Engineer: A tyrosine sits among the loops of our target, a flavodoxin from Litoribrevibacter, where the binder's tail lies against it.

Target sequence: MANITVVYGSVRGNAKTVAETATQLLNTLGHKAELVENPTAALLQSPEMDALLICTSTTGQGDIPQNLVGLYIDIQDKFPMMTNKKAGIIALGDSSYPNFCGAGEKFEELMYELQCGSVSRVTVDATETTQPMADAEPWLKEWATTL

Starting binder: MEEKEYFKKKEELDDEFKKTRKARLAALLSGDDPELFDKLVKKVKNTQIEIFILKMANKDKYNPEQ

Computed backbone of the complex, before any changes:
Amino acid sequence: MANITVVYGSVRGNAKTVAETATQLLNTLGHKAELVENPTAALLQSPEMDALLICTSTTGQGDIPQNLVGLYIDIQDKFPMMTNKKAGIIALGDSSYPNFCGAGEKFEELMYELQCGSVSRVTVDATETTQPMADAEPWLKEWATTL
Amino acid sequence: MEEKEYFKKKEELDDEFKKTRKARLAALLSGDDPELFDKLVKKVKNTQIEIFILKMANKDKYNPEQ
Repeated sequence: MANITVVYGSVRGNAKTVAETATQLLNTLGHKAELVENPTAALLQSPEMDALLICTSTTGQGDIPQNLVGLYIDIQDKFPMMTNKKAGIIALGDSSYPNFCGAGEKFEELMYELQCGSVSRVTVDATETTQPMADAEPWLKEWATTL
Repeated sequence: MEEKEYFKKKEELDDEFKKTRKARLAALLSGDDPELFDKLVKKVKNTQIEIFILKMANKDKYNPEQ
């Protein structure tokens, strides 16, 4: 059982819905998952948090959705070390665009820089599915076993 | 600003952002110069803010959700 913070970056709501469903699934699997609407860098350093799940779409040519940019900037400023913590990333994107799922990649790189104990990422391609959580669910169940 | 000009400026800032982050990581791992690390943390933040300003000055029109 792990204390999991779930955050999302979304423009049209798809990644938010994925984050909400993932939160429910993680709780059903016996973890303590909480979706946080306005996360801060300080939250990542909380001794109460064991793992971070980031559910994000991608904008432009590999950029982070606006509602999550504030967290990304706050992390660059505060540089909250993630030693002995785990990070998971569900990245939504469209492979017909340059830098497919680039927002997820940016967060993955940042988690490595913060010395995160483990980082894992799944990508979901809008050109291949209309049900992104169905594609992410096998990965999420496997990731949950590592917590 | 025009699309071509926007993406040229964006690429320049993204490259600076990436370069400065690599220097920050190297400073973190070496541990030899904490003042350099702190300076690089601030420089990375400032470049990130410049990128945000560039997007907002163009009303986010070149940044559609994938």

How do they fit together?

Analyst: The binder's two helices cover the target's surface around Y72, D77, F79 and E113, while its tail reaches the loops bearing R12, G60 and that tyrosine, Y97. Every structure and effect here comes from computational prediction, not measurement.

Engineer: In the first trial, do V41H, K55N and Q66K leave binding unchanged?

Analyst: No, predicted binding goes down. The binder's terminal Q66 hydrogen-bonds to the target backbone at T58, D94, P98 and C101; lysine gives that up, reaching G60 and Y97 instead. N55 trades a salt bridge to target D63 for a hydrogen bond, and H41 adds a bond to target D77's backbone. The tail may be responsible, but no mutation is isolated.

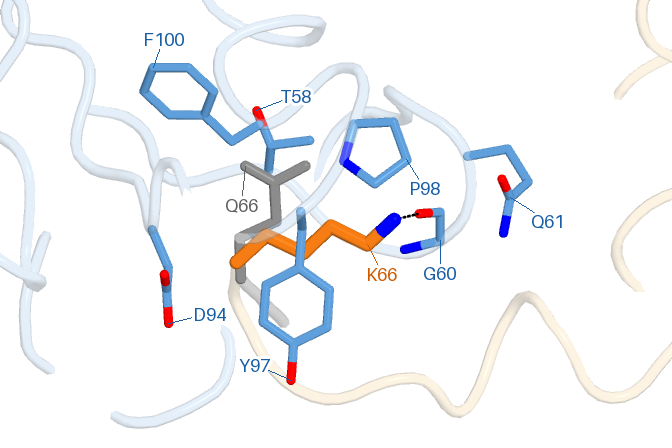
Q66K near target T58, D94 and Y97, with the old side chain gray, the new one orange and target residues blue. Only one of the repeated predictions is pictured each time, with dashes for its possible hydrogen bonds; the description keeps to bonds found in a majority of the models.

Engineer: Is binding lost with L25R, A26E and V41R?

Analyst: No, it is predicted to gain, and this becomes the working design. In the second helix, V41 merely rests against target D77, whereas arginine adds a salt bridge and a backbone hydrogen bond. R25 and E26 make little or no contact, so that charge pairing is the likeliest explanation.

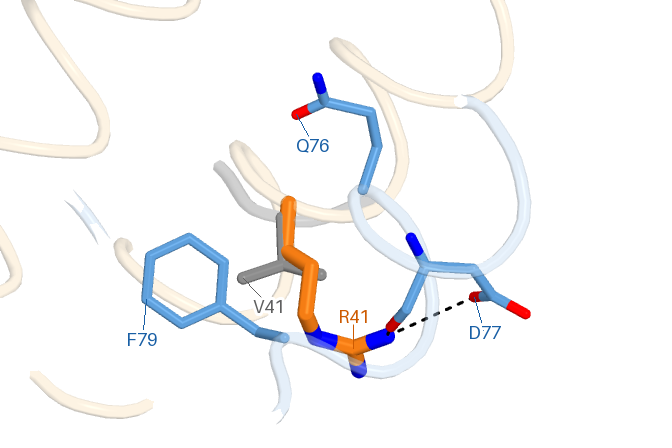
V41R beside target Q76, D77 and F79.

Engineer: Do M1D and I49K make the binder stick better?

Analyst: No, modelled binding worsens. Position 1 has no steady contact either way, and K49 meets target I73 just as isoleucine does. A charge may suit that hydrophobic neighbor poorly, though the contacts don't settle it.

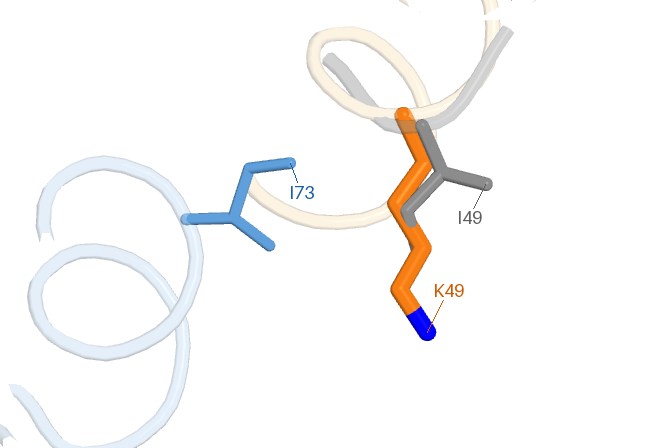
I49K next to target I73.

Engineer: Does binding stay the same with R21A, F37R and Q48Y?

Analyst: No, it is expected to drop. Alanine removes the first helix's salt bridges from R21 to target E109 and E113, and nearby binder R24 loses E113 too. R37 gives up the aromatic contact with target F79. Y48 shifts from target Y72 toward V69 and Q66, apparently without compensating.

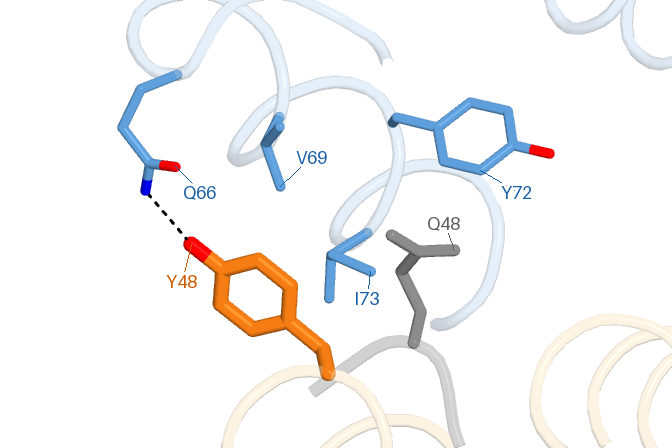
Q48Y among target Q66, V69, Y72 and I73.

Engineer: Does E65T cost binding?

Analyst: Yes, predicted binding declines. The tail's E65 forms a salt bridge with target R12 and hydrogen-bonds to S57 and the backbone of V11 and R12. Threonine loses all of this, probably because a short, neutral side chain cannot replace a carboxylate accepting bonds from a loop.

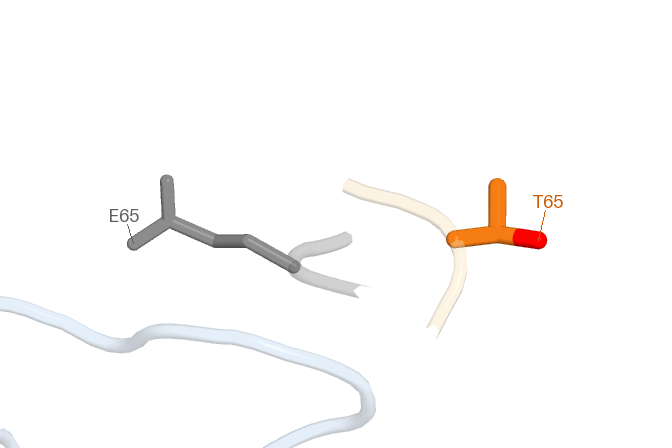
E65T, with the old binder laid onto the new pose and no target residue close enough to draw.

Engineer: Do R25E and E65Q improve the hold?

Analyst: No, the computed hold is weaker. Glutamine has glutamate's length and still touches target R12, yet loses the salt bridge and the bonds to that loop. This suggests the charge matters, although E25 also brings an acid near target E113.

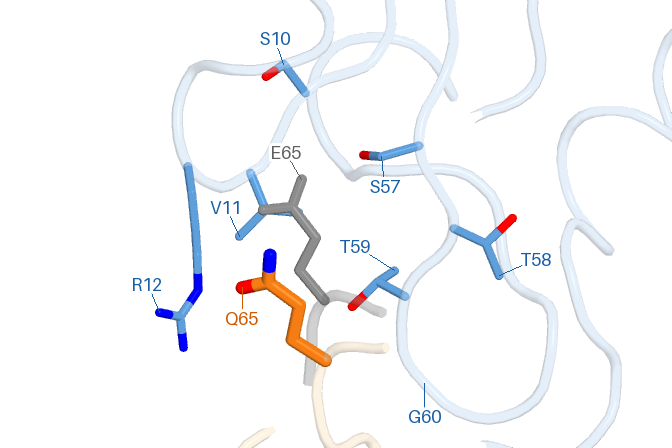
E65Q near target V11, R12 and S57.

Engineer: Does F17M leave binding unchanged?

Analyst: Yes, roughly, in the prediction, and it isn't adopted. The binder's F17 lies against target Y72 and Q76, while methionine finds no steady partner. That contact seems dispensable, or small gains elsewhere offset its loss.

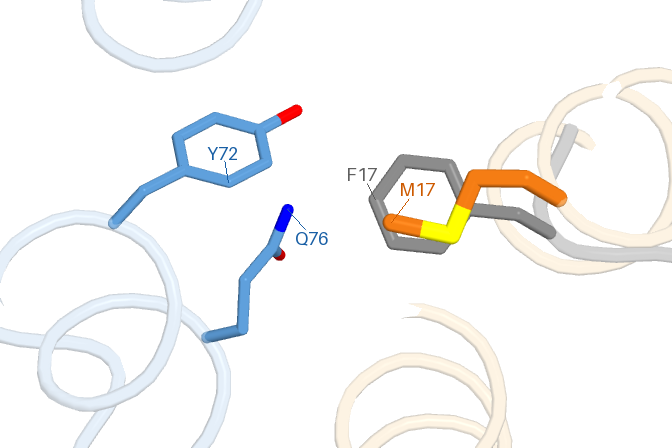
F17M beside target Y72 and Q76.

Engineer: Is binding lost with N63S and E65Y?

Analyst: Yes, modelled binding declines. Tyrosine touches target V11 and R12 without glutamate's polar bonds, and S63 only grazes G60, which asparagine rests against. The binder's Q66 also loses its bond to target D94. Again, the missing carboxylate is a plausible cause.

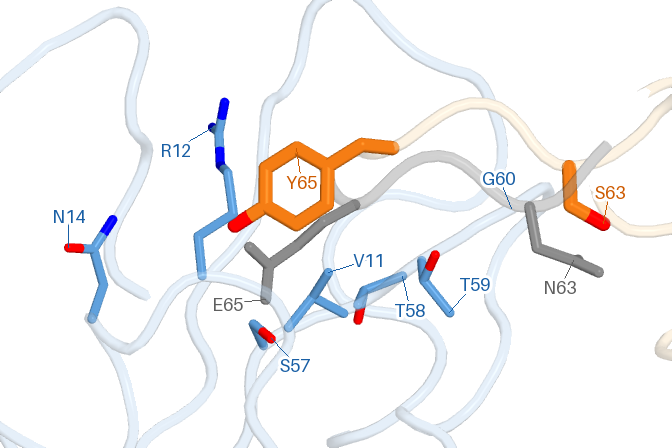
E65Y and N63S near target V11, R12, T59 and G60.

Engineer: Do R41A and N63K tighten binding?

Analyst: No, predicted binding is far worse, with no reliable placement of the binder. Alanine cannot form R41's salt bridge to target D77, and lysine puts a long, charged chain where N63 meets target G60. Their separate effects are unknown.

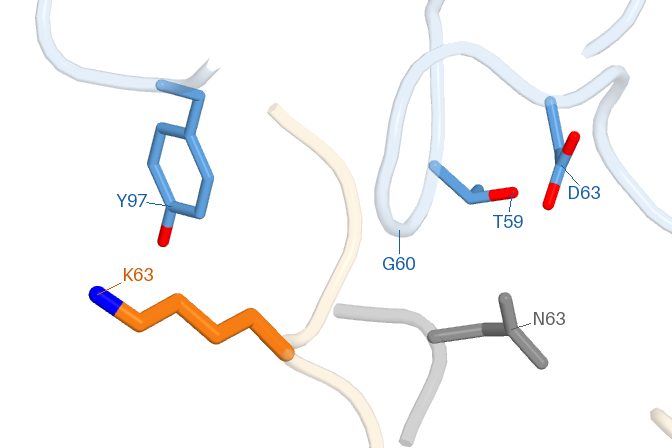
N63K near target T59, G60 and Y97, with the variant laid onto the earlier design's pose.

Engineer: Is binding unaffected by Q48E and F52Y?

Analyst: No, it is predicted to rise, and both join the working design. In the second helix, E48 keeps glutamine's contacts with target Y72 and I73, while Y52 retains target Q66 and adds V69. Broader coverage of that target helix may help, but neither mutation can take sole credit.

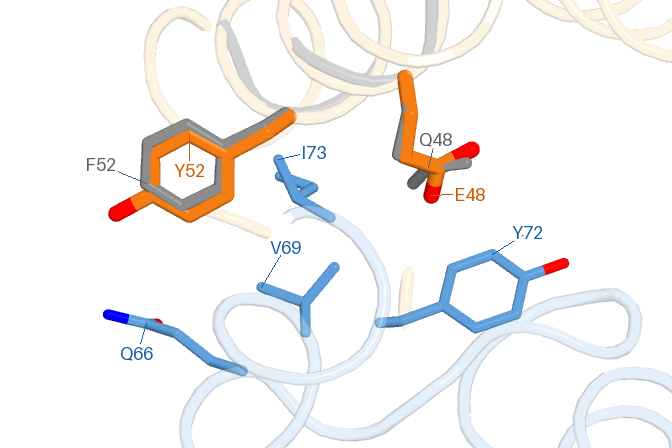
Q48E and F52Y along target Q66, V69, Y72 and I73.

Engineer: Does L28F weaken binding?

Analyst: No, computed binding strengthens, so F28 enters the working design. Leucine at this first-helix position touches only target F79; phenylalanine also reaches M81 and Q115. The larger ring probably covers this mostly hydrophobic patch more fully.

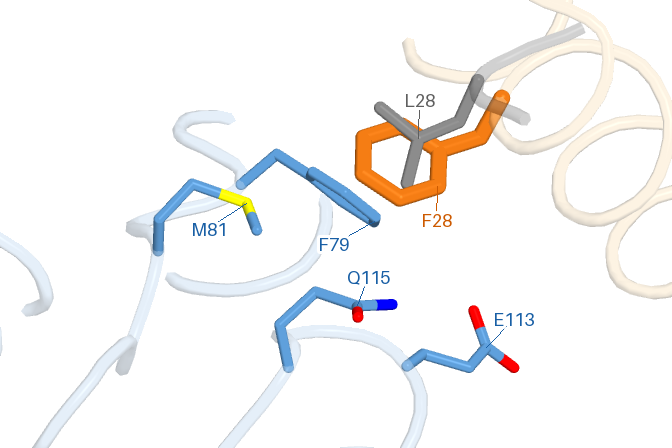
L28F beside target F79, M81 and Q115.

Engineer: Does the binder stick better with R25L and F28L?

Analyst: No, it is expected to stick less well. L28 keeps target F79 and M81 but loses Q115, while L25 settles against E113, which arginine only brushes. This agrees with the previous trial's preference for the ring, though position 25 may contribute.

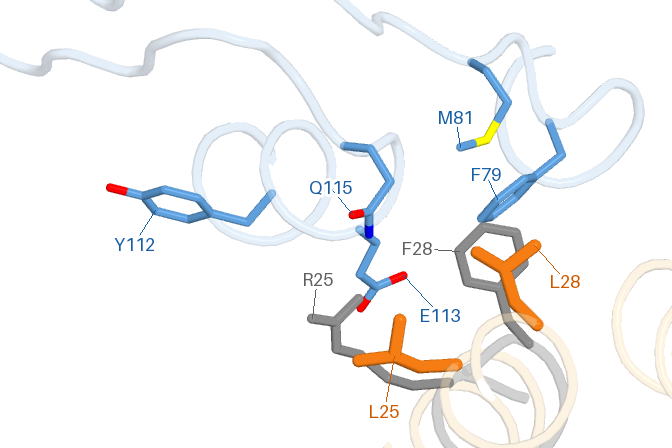
F28L and R25L near target F79, M81, E113 and Q115.

Engineer: Do K10M and N63F leave binding where it is?

Analyst: No, predicted binding falls sharply. Methionine loses the binder lysine's salt bridge to target D63 and hydrogen bond to Q61, and binder F7 leaves Q61 too. F63 still touches target G60, but its bulk may sit badly against that loop.

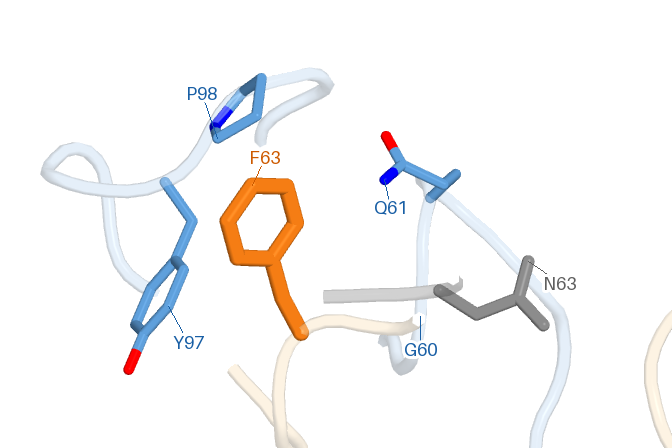
N63F near target G60, Q61 and Y97, with the old binder laid onto the new pose.

Engineer: Is binding lost with R21E, D60Q and N63L?

Analyst: Yes, modelled binding declines steeply. E21 replaces salt bridges to target E109 and E113 with a like charge beside E113, which should repel. Binder position 60 has little contact either way, and L63 exchanges packing on target G60 for a backbone bond to T59, so the tail may share the blame.

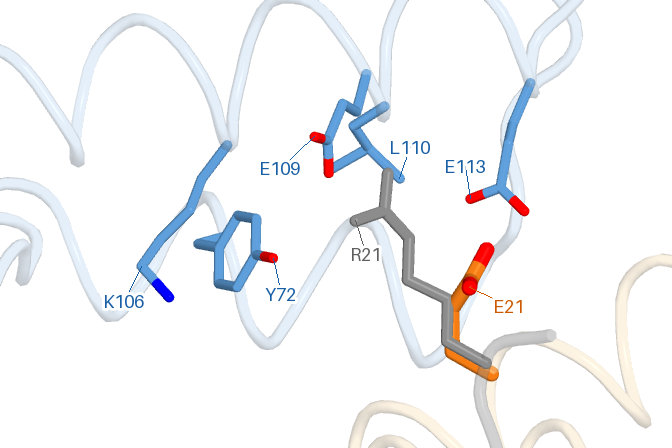
R21E facing target K106, E109 and E113.

Engineer: Does P64N improve binding?

Analyst: No, predicted binding stays about level, and the working design keeps proline. Asparagine loses the contact with target Y97 but preserves the backbone hydrogen bond to G60, which needs no particular side chain and may explain the tolerance.

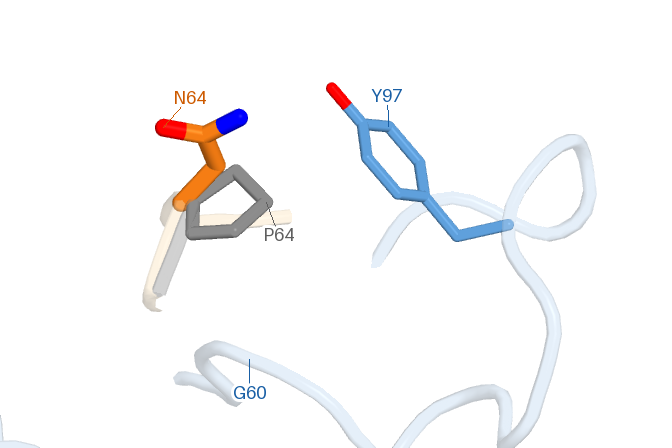
P64N beside target G60 and Y97.

Engineer: Is binding unchanged with R41H, K45Y and Q66Y?

Analyst: No, it is predicted to fall drastically, and no dependable pose emerges. The binder's R41 and K45, which form salt bridges with target D77, both give way to largely neutral rings. A bulky tyrosine also replaces the glutamine bonded into the target's Y97 loop. Any of these could contribute.

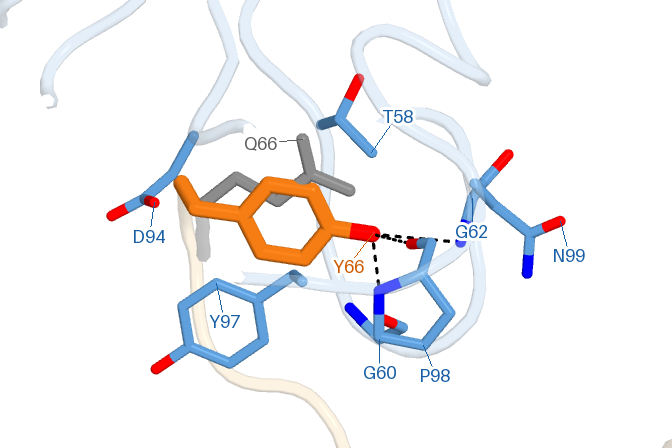
Q66Y near target T58, D94, Y97 and P98.

Engineer: Does R21K cost binding?

Analyst: No, computed binding is about preserved, though the mutation isn't kept. Lysine loses target E113 but retains the salt bridge to E109. Given the declines in trials containing alanine or glutamate here, positive charge may matter more than arginine's shape.

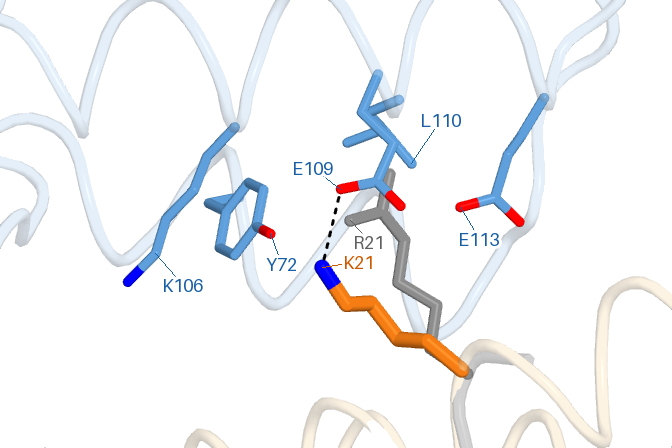
R21K facing target E109 and E113.

Engineer: Which design is best overall?

Analyst: The one carrying L25R, A26E, L28F, V41R, Q48E and F52Y. Its predicted binding is far better than the start's, with a confidently modelled interface.

Final binder: MEEKEYFKKKEELDDEFKKTRKARREAFLSGDDPELFDKLRKKVKNTEIEIYILKMANKDKYNPEQ

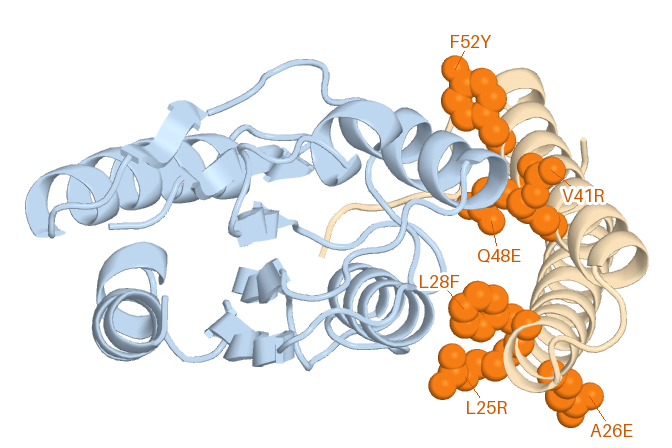
The final complex, with the target pale blue, the binder pale orange and side chains that differ from the start as orange spheres.

Engineer: What does this target want from a binder?

Analyst: The predictions favor positive side chains facing its acids: binder K10 at D63, R21 or K21 with R24 at E109 and E113, and R41 and K45 at D77. They favor phenylalanine at binder position 28, over target F79 and M81, and the E48 and Y52 pair along the target helix bearing V69 and I73. In the tail, they favor E65 at target R12, with N63 at G60 and binder Q66 bonded into the Y97 loop, though those last two change only alongside other mutations. Binder positions 17 and 64 tolerate the replacements tried. The predictions argue against removing the charge at 65 and, less directly, against stripping the positive partners, putting an acid at 21 or crowding the tail with bulky side chains.